# Refining a nanobody against a helix-turn-helix DNA binding domain protein

The target is a helix-turn-helix DNA binding domain protein, or possibly one domain of it. Its site combines an acidic stretch of loop and helix with a hydrophobic patch contributed largely by strands. Every complex described here is a computer model, and every binding outcome is a prediction drawn from those models.

Target sequence: MSTPAQYRKKPVVVEALQWTGDNAEDLAEWATMPCHGAIPGSELICFMSMDDDEIFDTVESMRYDEFRAVGATAALWVNANQSWLPIKDGEWVVKDRLGFYPVEDGVFAETYEPVP

Starting nanobody: QVQLQESGGGLVQAGGSLRLSCAASGRTDSIYKMGWFRQAPGKEREFVAAISWRSGRTKYVDSVKGRFTISRDNSKNTVYLEMNSLKPEDTAVYYCGAIDNSMIRGFPEEAVNYWGQGTQVTVSS

The two are predicted to dock like this:
């Protein structure tokens, strides 16, 4: 029988940037991944505003409606999920060794602190 | 794997029209964008037009706006470039390209995954 035990997470310093609704250029520039395999020389974008004229090609039309229904204002490629996920104004984009992931603002305030 | 085959090139007088076709075969369900580049002798290959496979949104280089129209027929897995009011400066080999990755913004040459062999368009004065 397996039972839970207690552990403490090791501290990790990460980069993060808050999606404000107005800083799409900063996020799009920062949130990229190197291209691997047979596609040479390009960085893969990981962030796109829902107002971007390419959004339908990025998240596909069916997913676009789903994103709008939950109030998304941007989309984030989460490499661990191999998919685009919706994000709202105020959510944080956090970078770790596997790529980017979103964190709700209240959760971010409880679990992250600035590094001096 | 995707294979692309261009057709419809040829010789035409200035002011004339041509329609290029690019037929895609193989794993065409992986395509996100298709488009056209052209290369004149002694020049670098330049972007002409692109169409988003699923949304139908189009983009054009400024020098062809109002004269060229890109379109698609998904039932035939084919993209067309309708070229009107042709000028001698449009003379080039026209290459069809396809991008199969949703994380690529725009239609940059270096991100094109599949290329056709090209079709010559020659516009005489």
């Amino acid at each position: 029988m397996s039972t839970p035990a207690q552990y403490r997470k090791k501290p990790v310093v990460v980069e993060a940037l808050q999606w404000t609704g107005d800083n799409a250029e900063d996020l799009a520039e920062w949130a990229t991944m190197p291209c691997h395999g047979a596609i040479p020389g390009s960085e893969l974008i990981c962030f796109m505003s829902m107002d971007d004229d390419e959004i339908f090609d990025t998240v596909e039309s069916m997913r676009y409606d789903e994103f709008r229904a939950v109030g998304a204002t941007a989309a984030l490629w989460v490499n661990a999920n191999q998919s685009w996920l919706p994000i709202k104004d105020g959510e944080w984009v956090v970078k770790d060794r596997l790529g980017f992931y979103p964190v709700e603002d209240g959760v971010f305030a409880e679990t992250y602190e600035p590094v001096p | 794997q995707v294979q692309l085959q261009e057709s419809g090139g040829g010789l035409v007088q200035a002011g004339g029209s041509l329609r290029l076709s690019c037929a895609a075969s193989g794993r065409t369900d992986s395509i996100y964008k298709m488009g056209w580049f052209r290369q004149a002798p002694g020049k670098e290959r330049e972007f002409v037009a692109a169409i988003s496979w699923r949304s139908g949104r189009t983009k054009y280089v400024d020098s062809v706006k109002g004269r060229f129209t890109i379109s698609r027929d998904n039932s035939k897995n084919t993209v067309y470039l309708e070229m009107n009011s042709l000028k001698p400066e449009d003379t080039a080999v026209y290459y069809c390209g396809a991008i199969d990755n949703s994380m690529i913004r725009g239609f940059p040459e270096e991100a094109v995954n599949y290329w056709g062999q090209g079709t010559q368009v020659t516009v005489s004065s």

Numbering is sequential along each chain and follows no antibody scheme. The target's acidic stretch includes Asp52, Asp53, Glu54, Asp57 and Glu60, which the starting nanobody meets with lysines, arginines and serines. Its CDR3 loop also reaches the hydrophobic patch around target Leu44, Trp77 and Trp84. Each candidate makes one replacement in the incumbent, the best design so far, and is compared with it.

## 1. Ile104 to Val

Replacing Ile104 with Val in the nanobody's CDR3 is predicted to be neutral. Isoleucine only grazes target Leu44 and Glu54, and valine, one carbon smaller, does the same. That carbon seems to contribute little, and the starting design remains the incumbent.

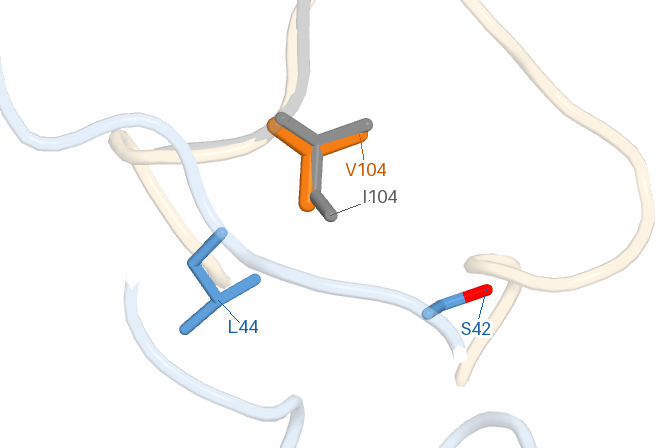
Ile104 to Val, with the old side chain in gray, the new one in orange, and target Ser42 and Leu44 in blue. Each close-up shows one of several predicted models, with close polar atoms joined by dashes; the description keeps to bonds found in a majority of the models.

## 2. Tyr32 to Trp

Tyr32 to Trp, in CDR1, is expected to help. Tyrosine scarcely reaches target Asp57 and Glu60, whereas tryptophan rests against both and against Thr58. Nanobody Lys59 also gains packing with target Glu54. The larger indole probably covers surface that the phenol leaves open, since even acidic residues offer carbon atoms for a ring to lie on. Trp32 is carried forward.

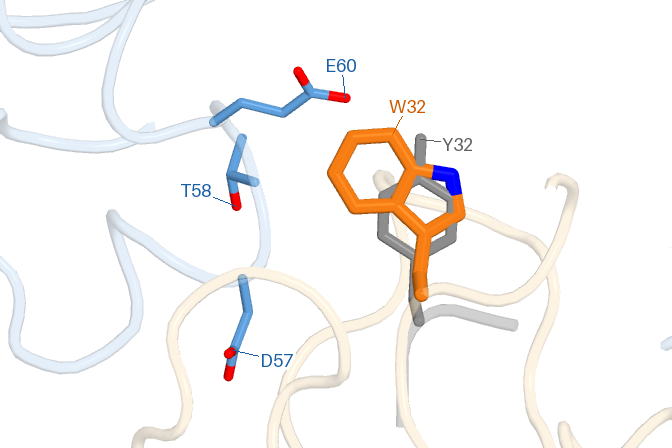
Tyr32 to Trp, with target Asp57, Thr58 and Glu60.

## 3. Ala111 to Leu

The candidate with Ala111 to Leu in CDR3 is superior by the score. Alanine touches target Ile39; leucine instead settles against Cys35, while the neighboring nanobody Glu110 takes over the Ile39 contact. The gain plausibly comes from engaging two nonpolar loop residues in place of one. Leu111 joins Trp32 in the incumbent.

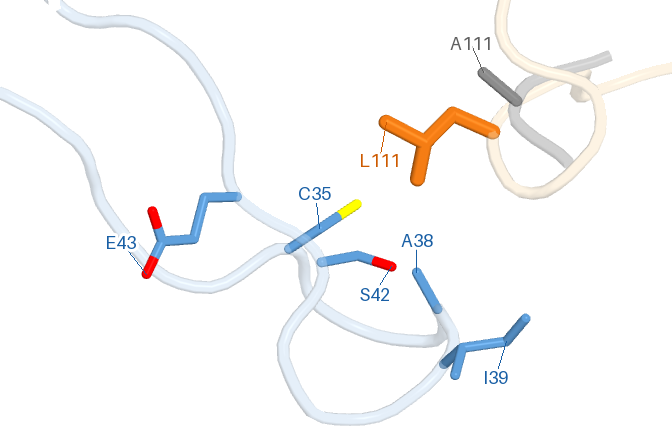
Ala111 to Leu, near target Cys35, Ile39 and Ser42.

## 4. Met103 to Ile

Met103 to Ile, also in CDR3, is predicted to be strongly deleterious. Methionine nestles among target Met33, Leu44, Trp77 and Trp84, and its backbone hydrogen-bonds to that of Ile45. The isoleucine candidate cannot be placed reliably on the target, so its contacts are unknown. A shorter, beta-branched side chain may be unable to follow methionine's flexible path into this cluster. Met103 stays.

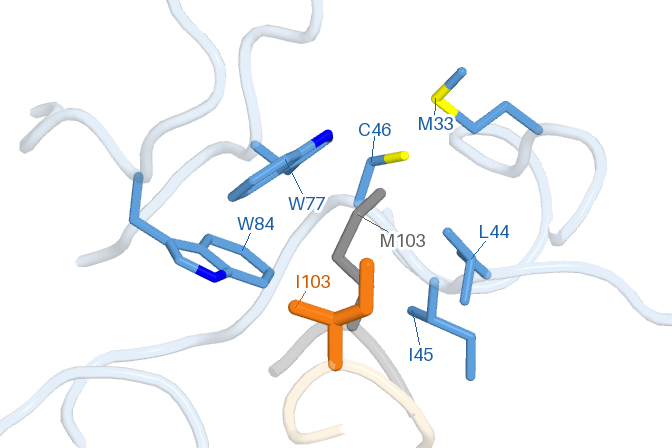
Met103 to Ile, among target Met33, Leu44, Ile45, Trp77 and Trp84.

## 5. Leu111 to Tyr

With Leu111 to Tyr, the nanobody is expected to be a weaker binder. Tyrosine keeps the contact with target Cys35 and adds Ser42, but nanobody Trp32 loses its packing against target Asp57. The bulkier ring may shift the nanobody enough to cost more in CDR1 than it gains in CDR3. Leucine is retained.

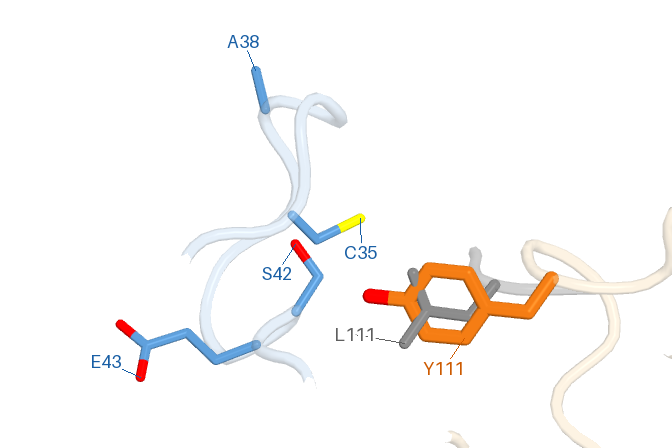
Leu111 to Tyr, beside target Cys35 and Ser42.

## 6. Arg105 to Pro

Arg105 to Pro in CDR3 is expected to hurt badly. Arginine forms salt bridges with target Asp52 and Glu54 and lies against Ile45 and Glu54. With proline, no dependable arrangement of the complex emerges. Proline removes the positive charge and restricts the backbone, and either effect could contribute. The incumbent stands.

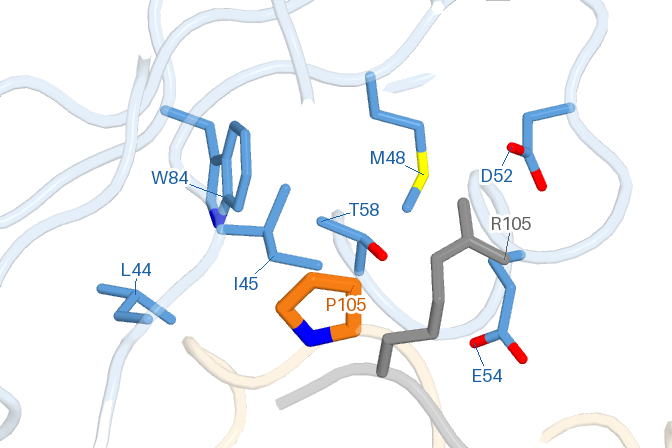
Arg105 to Pro, with target Ile45, Met48, Asp52 and Glu54.

## 7. Ser102 to Arg

Changing Ser102 to Arg in CDR3 gives a candidate that is far inferior by the score. Serine sits against target Thr58, hydrogen-bonding to it through the nanobody backbone and to Trp84 through its hydroxyl. The arginine model is too uncertain to interpret. Although positive charge suits the site overall, so long a side chain probably lacks room here, and it is not kept.

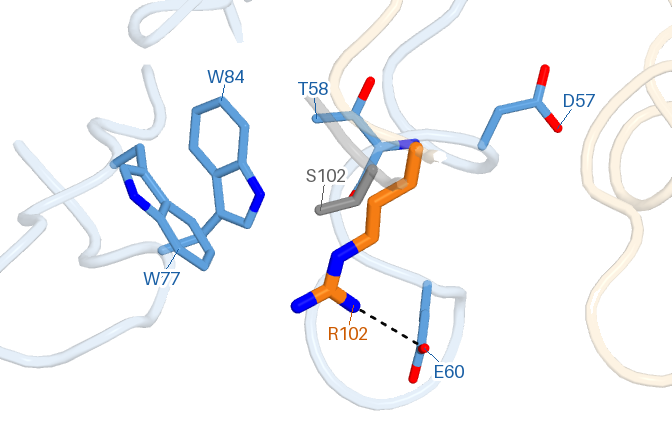
Ser102 to Arg, near target Asp57, Thr58 and Trp84.

## 8. Lys33 to His

Lys33 to His in CDR1 is predicted to be highly deleterious. Lysine pairs its charge with both Glu54 and Asp57 of the target and packs along Asp57. Histidine leaves the nanobody without a trustworthy placement. Being shorter and mostly uncharged at neutral pH, it presumably cannot link the two carboxylates. Lys33 remains.

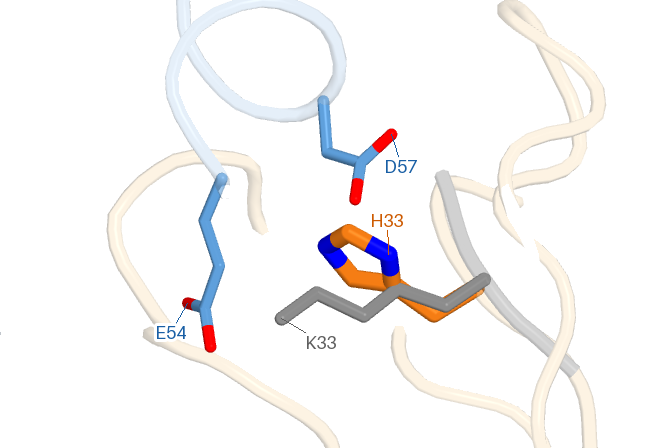
Lys33 to His, with target Glu54 and Asp57.

## 9. Ile104 to Tyr

Ile104 to Tyr is expected to make a much weaker binder. In the current incumbent, isoleucine leans on target Leu44, while the tyrosine candidate has no well-defined binding geometry. Since valine was tolerated earlier, the likely problem is bulk: a position with few contacts can still have little space to spare. Isoleucine stays.

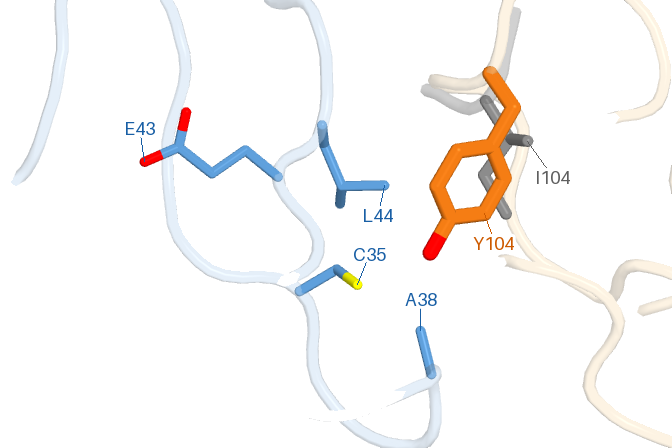
Ile104 to Tyr, near target Cys35, Glu43 and Leu44.

## 10. Arg54 to Ile

In CDR2, Arg54 to Ile is level with the incumbent by the score. Isoleucine preserves the packing against target Glu60 but gives up arginine's salt bridge to it. Target Asp57 meanwhile gains a hydrogen bond from nanobody Ser55 and loses its salt bridge with Lys33. These changes may cancel, or the Glu60 pairing may be worth little. The incumbent is unchanged.

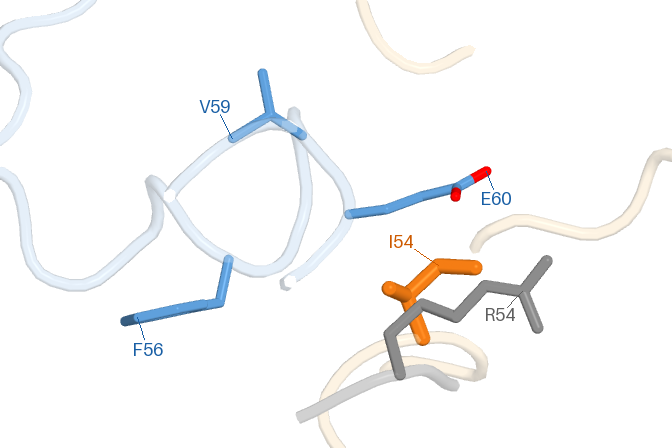
Arg54 to Ile, with target Phe56, Val59 and Glu60.

## 11. Ser102 to Asn

Ser102 to Asn is predicted to be strongly beneficial. Packing against target Thr58 persists, but the hydrogen bonds are rearranged. Serine uses its backbone for Thr58 and its side chain for Trp84; asparagine bonds to the Thr58 backbone with its side chain and to Trp84 with its own backbone.

Elsewhere, nanobody Arg54 and Arg105 lose packing against target Glu60 and Glu54, respectively. The compact amide may allow better hydrogen-bond geometry, though the contacts alone do not explain so large a gain. Asn102 enters the incumbent.

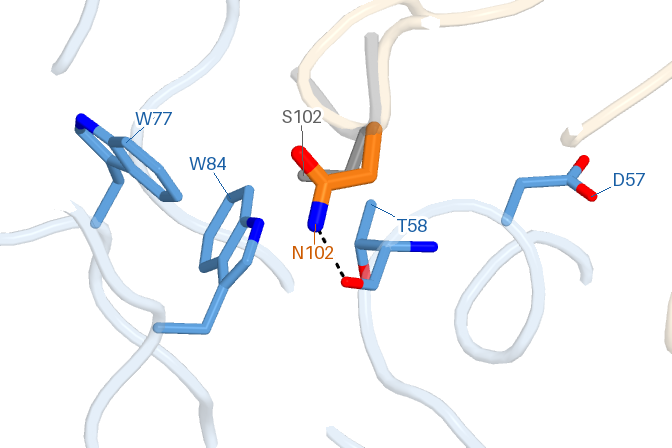
Ser102 to Asn, beside target Thr58, Trp77 and Trp84.

## 12. Arg54 to Phe

Arg54 to Phe is expected neither to help nor to hurt. The salt bridge with target Glu60 disappears, and the ring merely brushes Phe56. Two uncharged replacements have now shed this bridge without an evident penalty, suggesting that it is dispensable. With nothing gained, Arg54 stays.

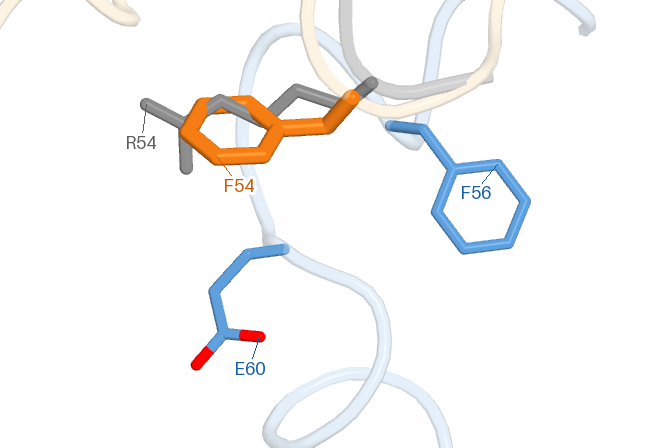
Arg54 to Phe, with target Phe56 and Glu60.

## 13. Gly106 to Asp

The CDR3 replacement Gly106 to Asp is inferior by the score. The backbone hydrogen bond to target Glu54 survives, but the new carboxylate lies close to that same acidic residue. Repulsion between the two is the likely cost, and glycine is kept.

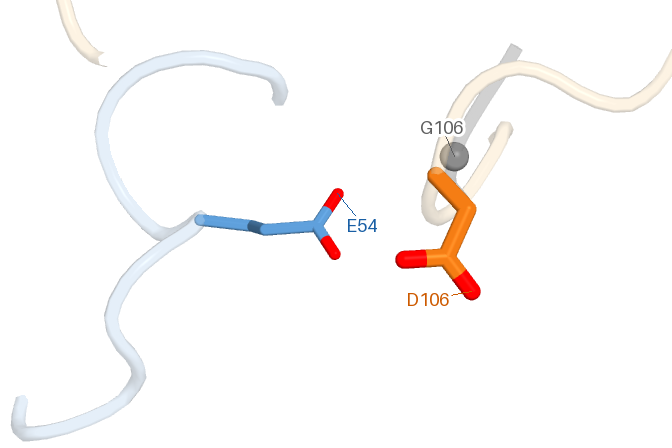
Gly106 to Asp, next to target Glu54.

## 14. Arg105 to Tyr

Arg105 to Tyr is predicted to be deleterious. Tyrosine lies against target Ile45, Met48, Asp52 and Glu54 and hydrogen-bonds to Asp52, but arginine's salt bridges to Asp52 and Glu54 are gone. Broader packing apparently cannot repay that loss. Together with the proline result, this points to a need for positive charge, and Arg105 remains.

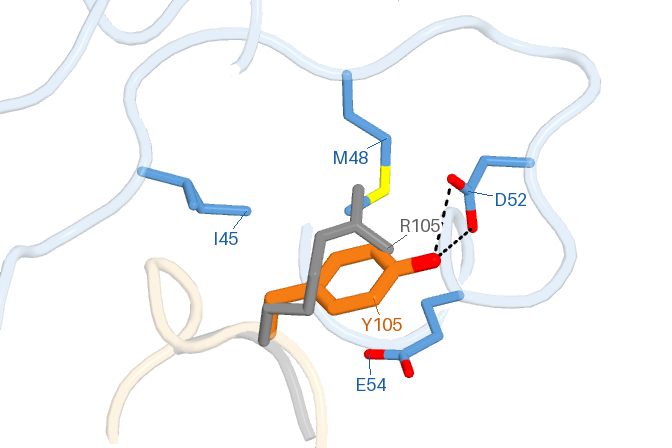
Arg105 to Tyr, among target Ile45, Met48, Asp52 and Glu54.

## 15. Trp32 to Asn

Taking Trp32 to Asn is expected to hurt. In the incumbent, the indole now spreads across target Asp57, Thr58, Val59 and Glu60. Asparagine offers only a hydrogen bond to the Asp57 backbone, which seems a poor exchange for that coverage. Tryptophan is retained.

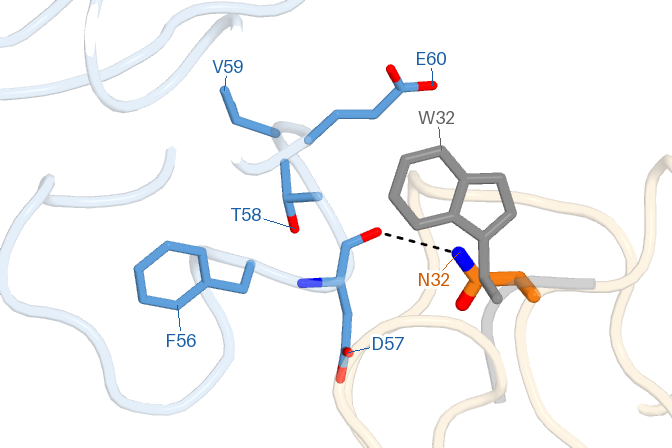
Trp32 to Asn, with target Asp57, Thr58, Val59 and Glu60.

## 16. Trp32 to Phe

The Trp32 to Phe candidate is expected to be a far weaker binder. Of the target surface that tryptophan covers, phenylalanine only skims Asp57. Nanobody Lys33 also loses its salt bridge to Asp57, although Arg54 regains packing with target Glu60. Aromatic character alone appears insufficient, and the disturbance at Lys33 may explain why the penalty exceeds that of asparagine. Trp32 stays.

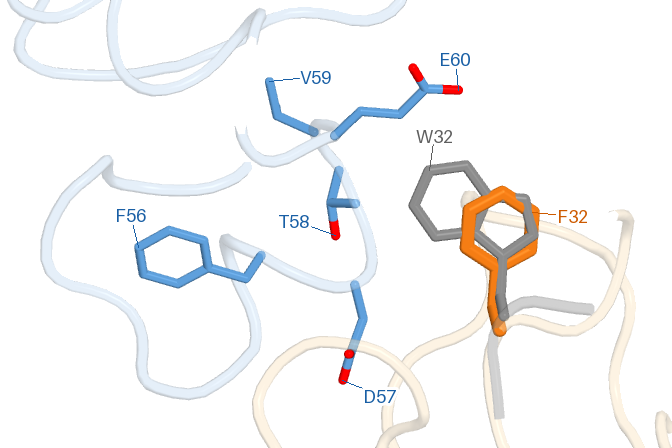
Trp32 to Phe, alongside target Phe56 through Glu60.

## The resulting design and what the target wants

The best design overall carries Tyr32 to Trp, Ser102 to Asn and Ala111 to Leu. It is far superior to the starting nanobody by the score, and its interface is modeled with confidence.

Final nanobody: QVQLQESGGGLVQAGGSLRLSCAASGRTDSIWKMGWFRQAPGKEREFVAAISWRSGRTKYVDSVKGRFTISRDNSKNTVYLEMNSLKPEDTAVYYCGAIDNNMIRGFPEELVNYWGQGTQVTVSS

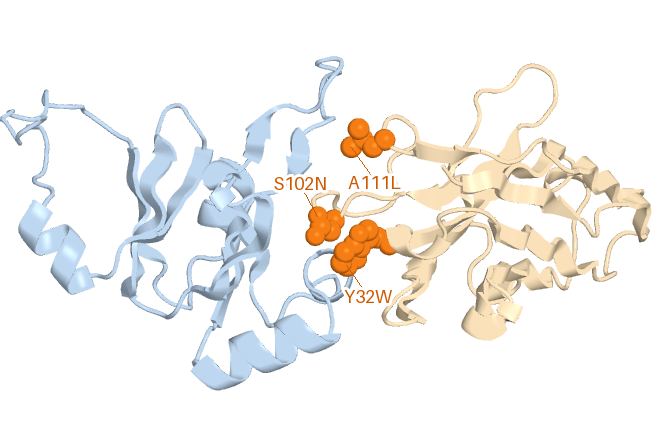
The whole final complex, with the target in pale blue, the nanobody in pale orange and the side chains that differ from the start as orange spheres.

Along the acidic stretch, the predictions favor long, positive side chains that link neighboring carboxylates: nanobody Lys33 between target Glu54 and Asp57, and Arg105 between target Asp52 and Glu54. They also favor tryptophan at nanobody position 32, broad enough to cover target Asp57 through Glu60. Position 54 is more permissive, accepting isoleucine or phenylalanine.

On the hydrophobic side, the models prefer a flexible Met103 reaching among target Met33, Leu44, Trp77 and Trp84. Beside it they favor a compact hydrogen-bonding residue at nanobody position 102, with asparagine the best of those tried. At position 111, leucine against target Cys35 does better than alanine or tyrosine.

The predictions argue against removing the charge at nanobody position 33 or 105, shrinking Trp32, or putting an acid at 106 beside target Glu54. They also disfavor branched isoleucine at 103, long arginine at 102 and bulky tyrosine at 104, where shape appears to matter as much as charge or hydrophobicity.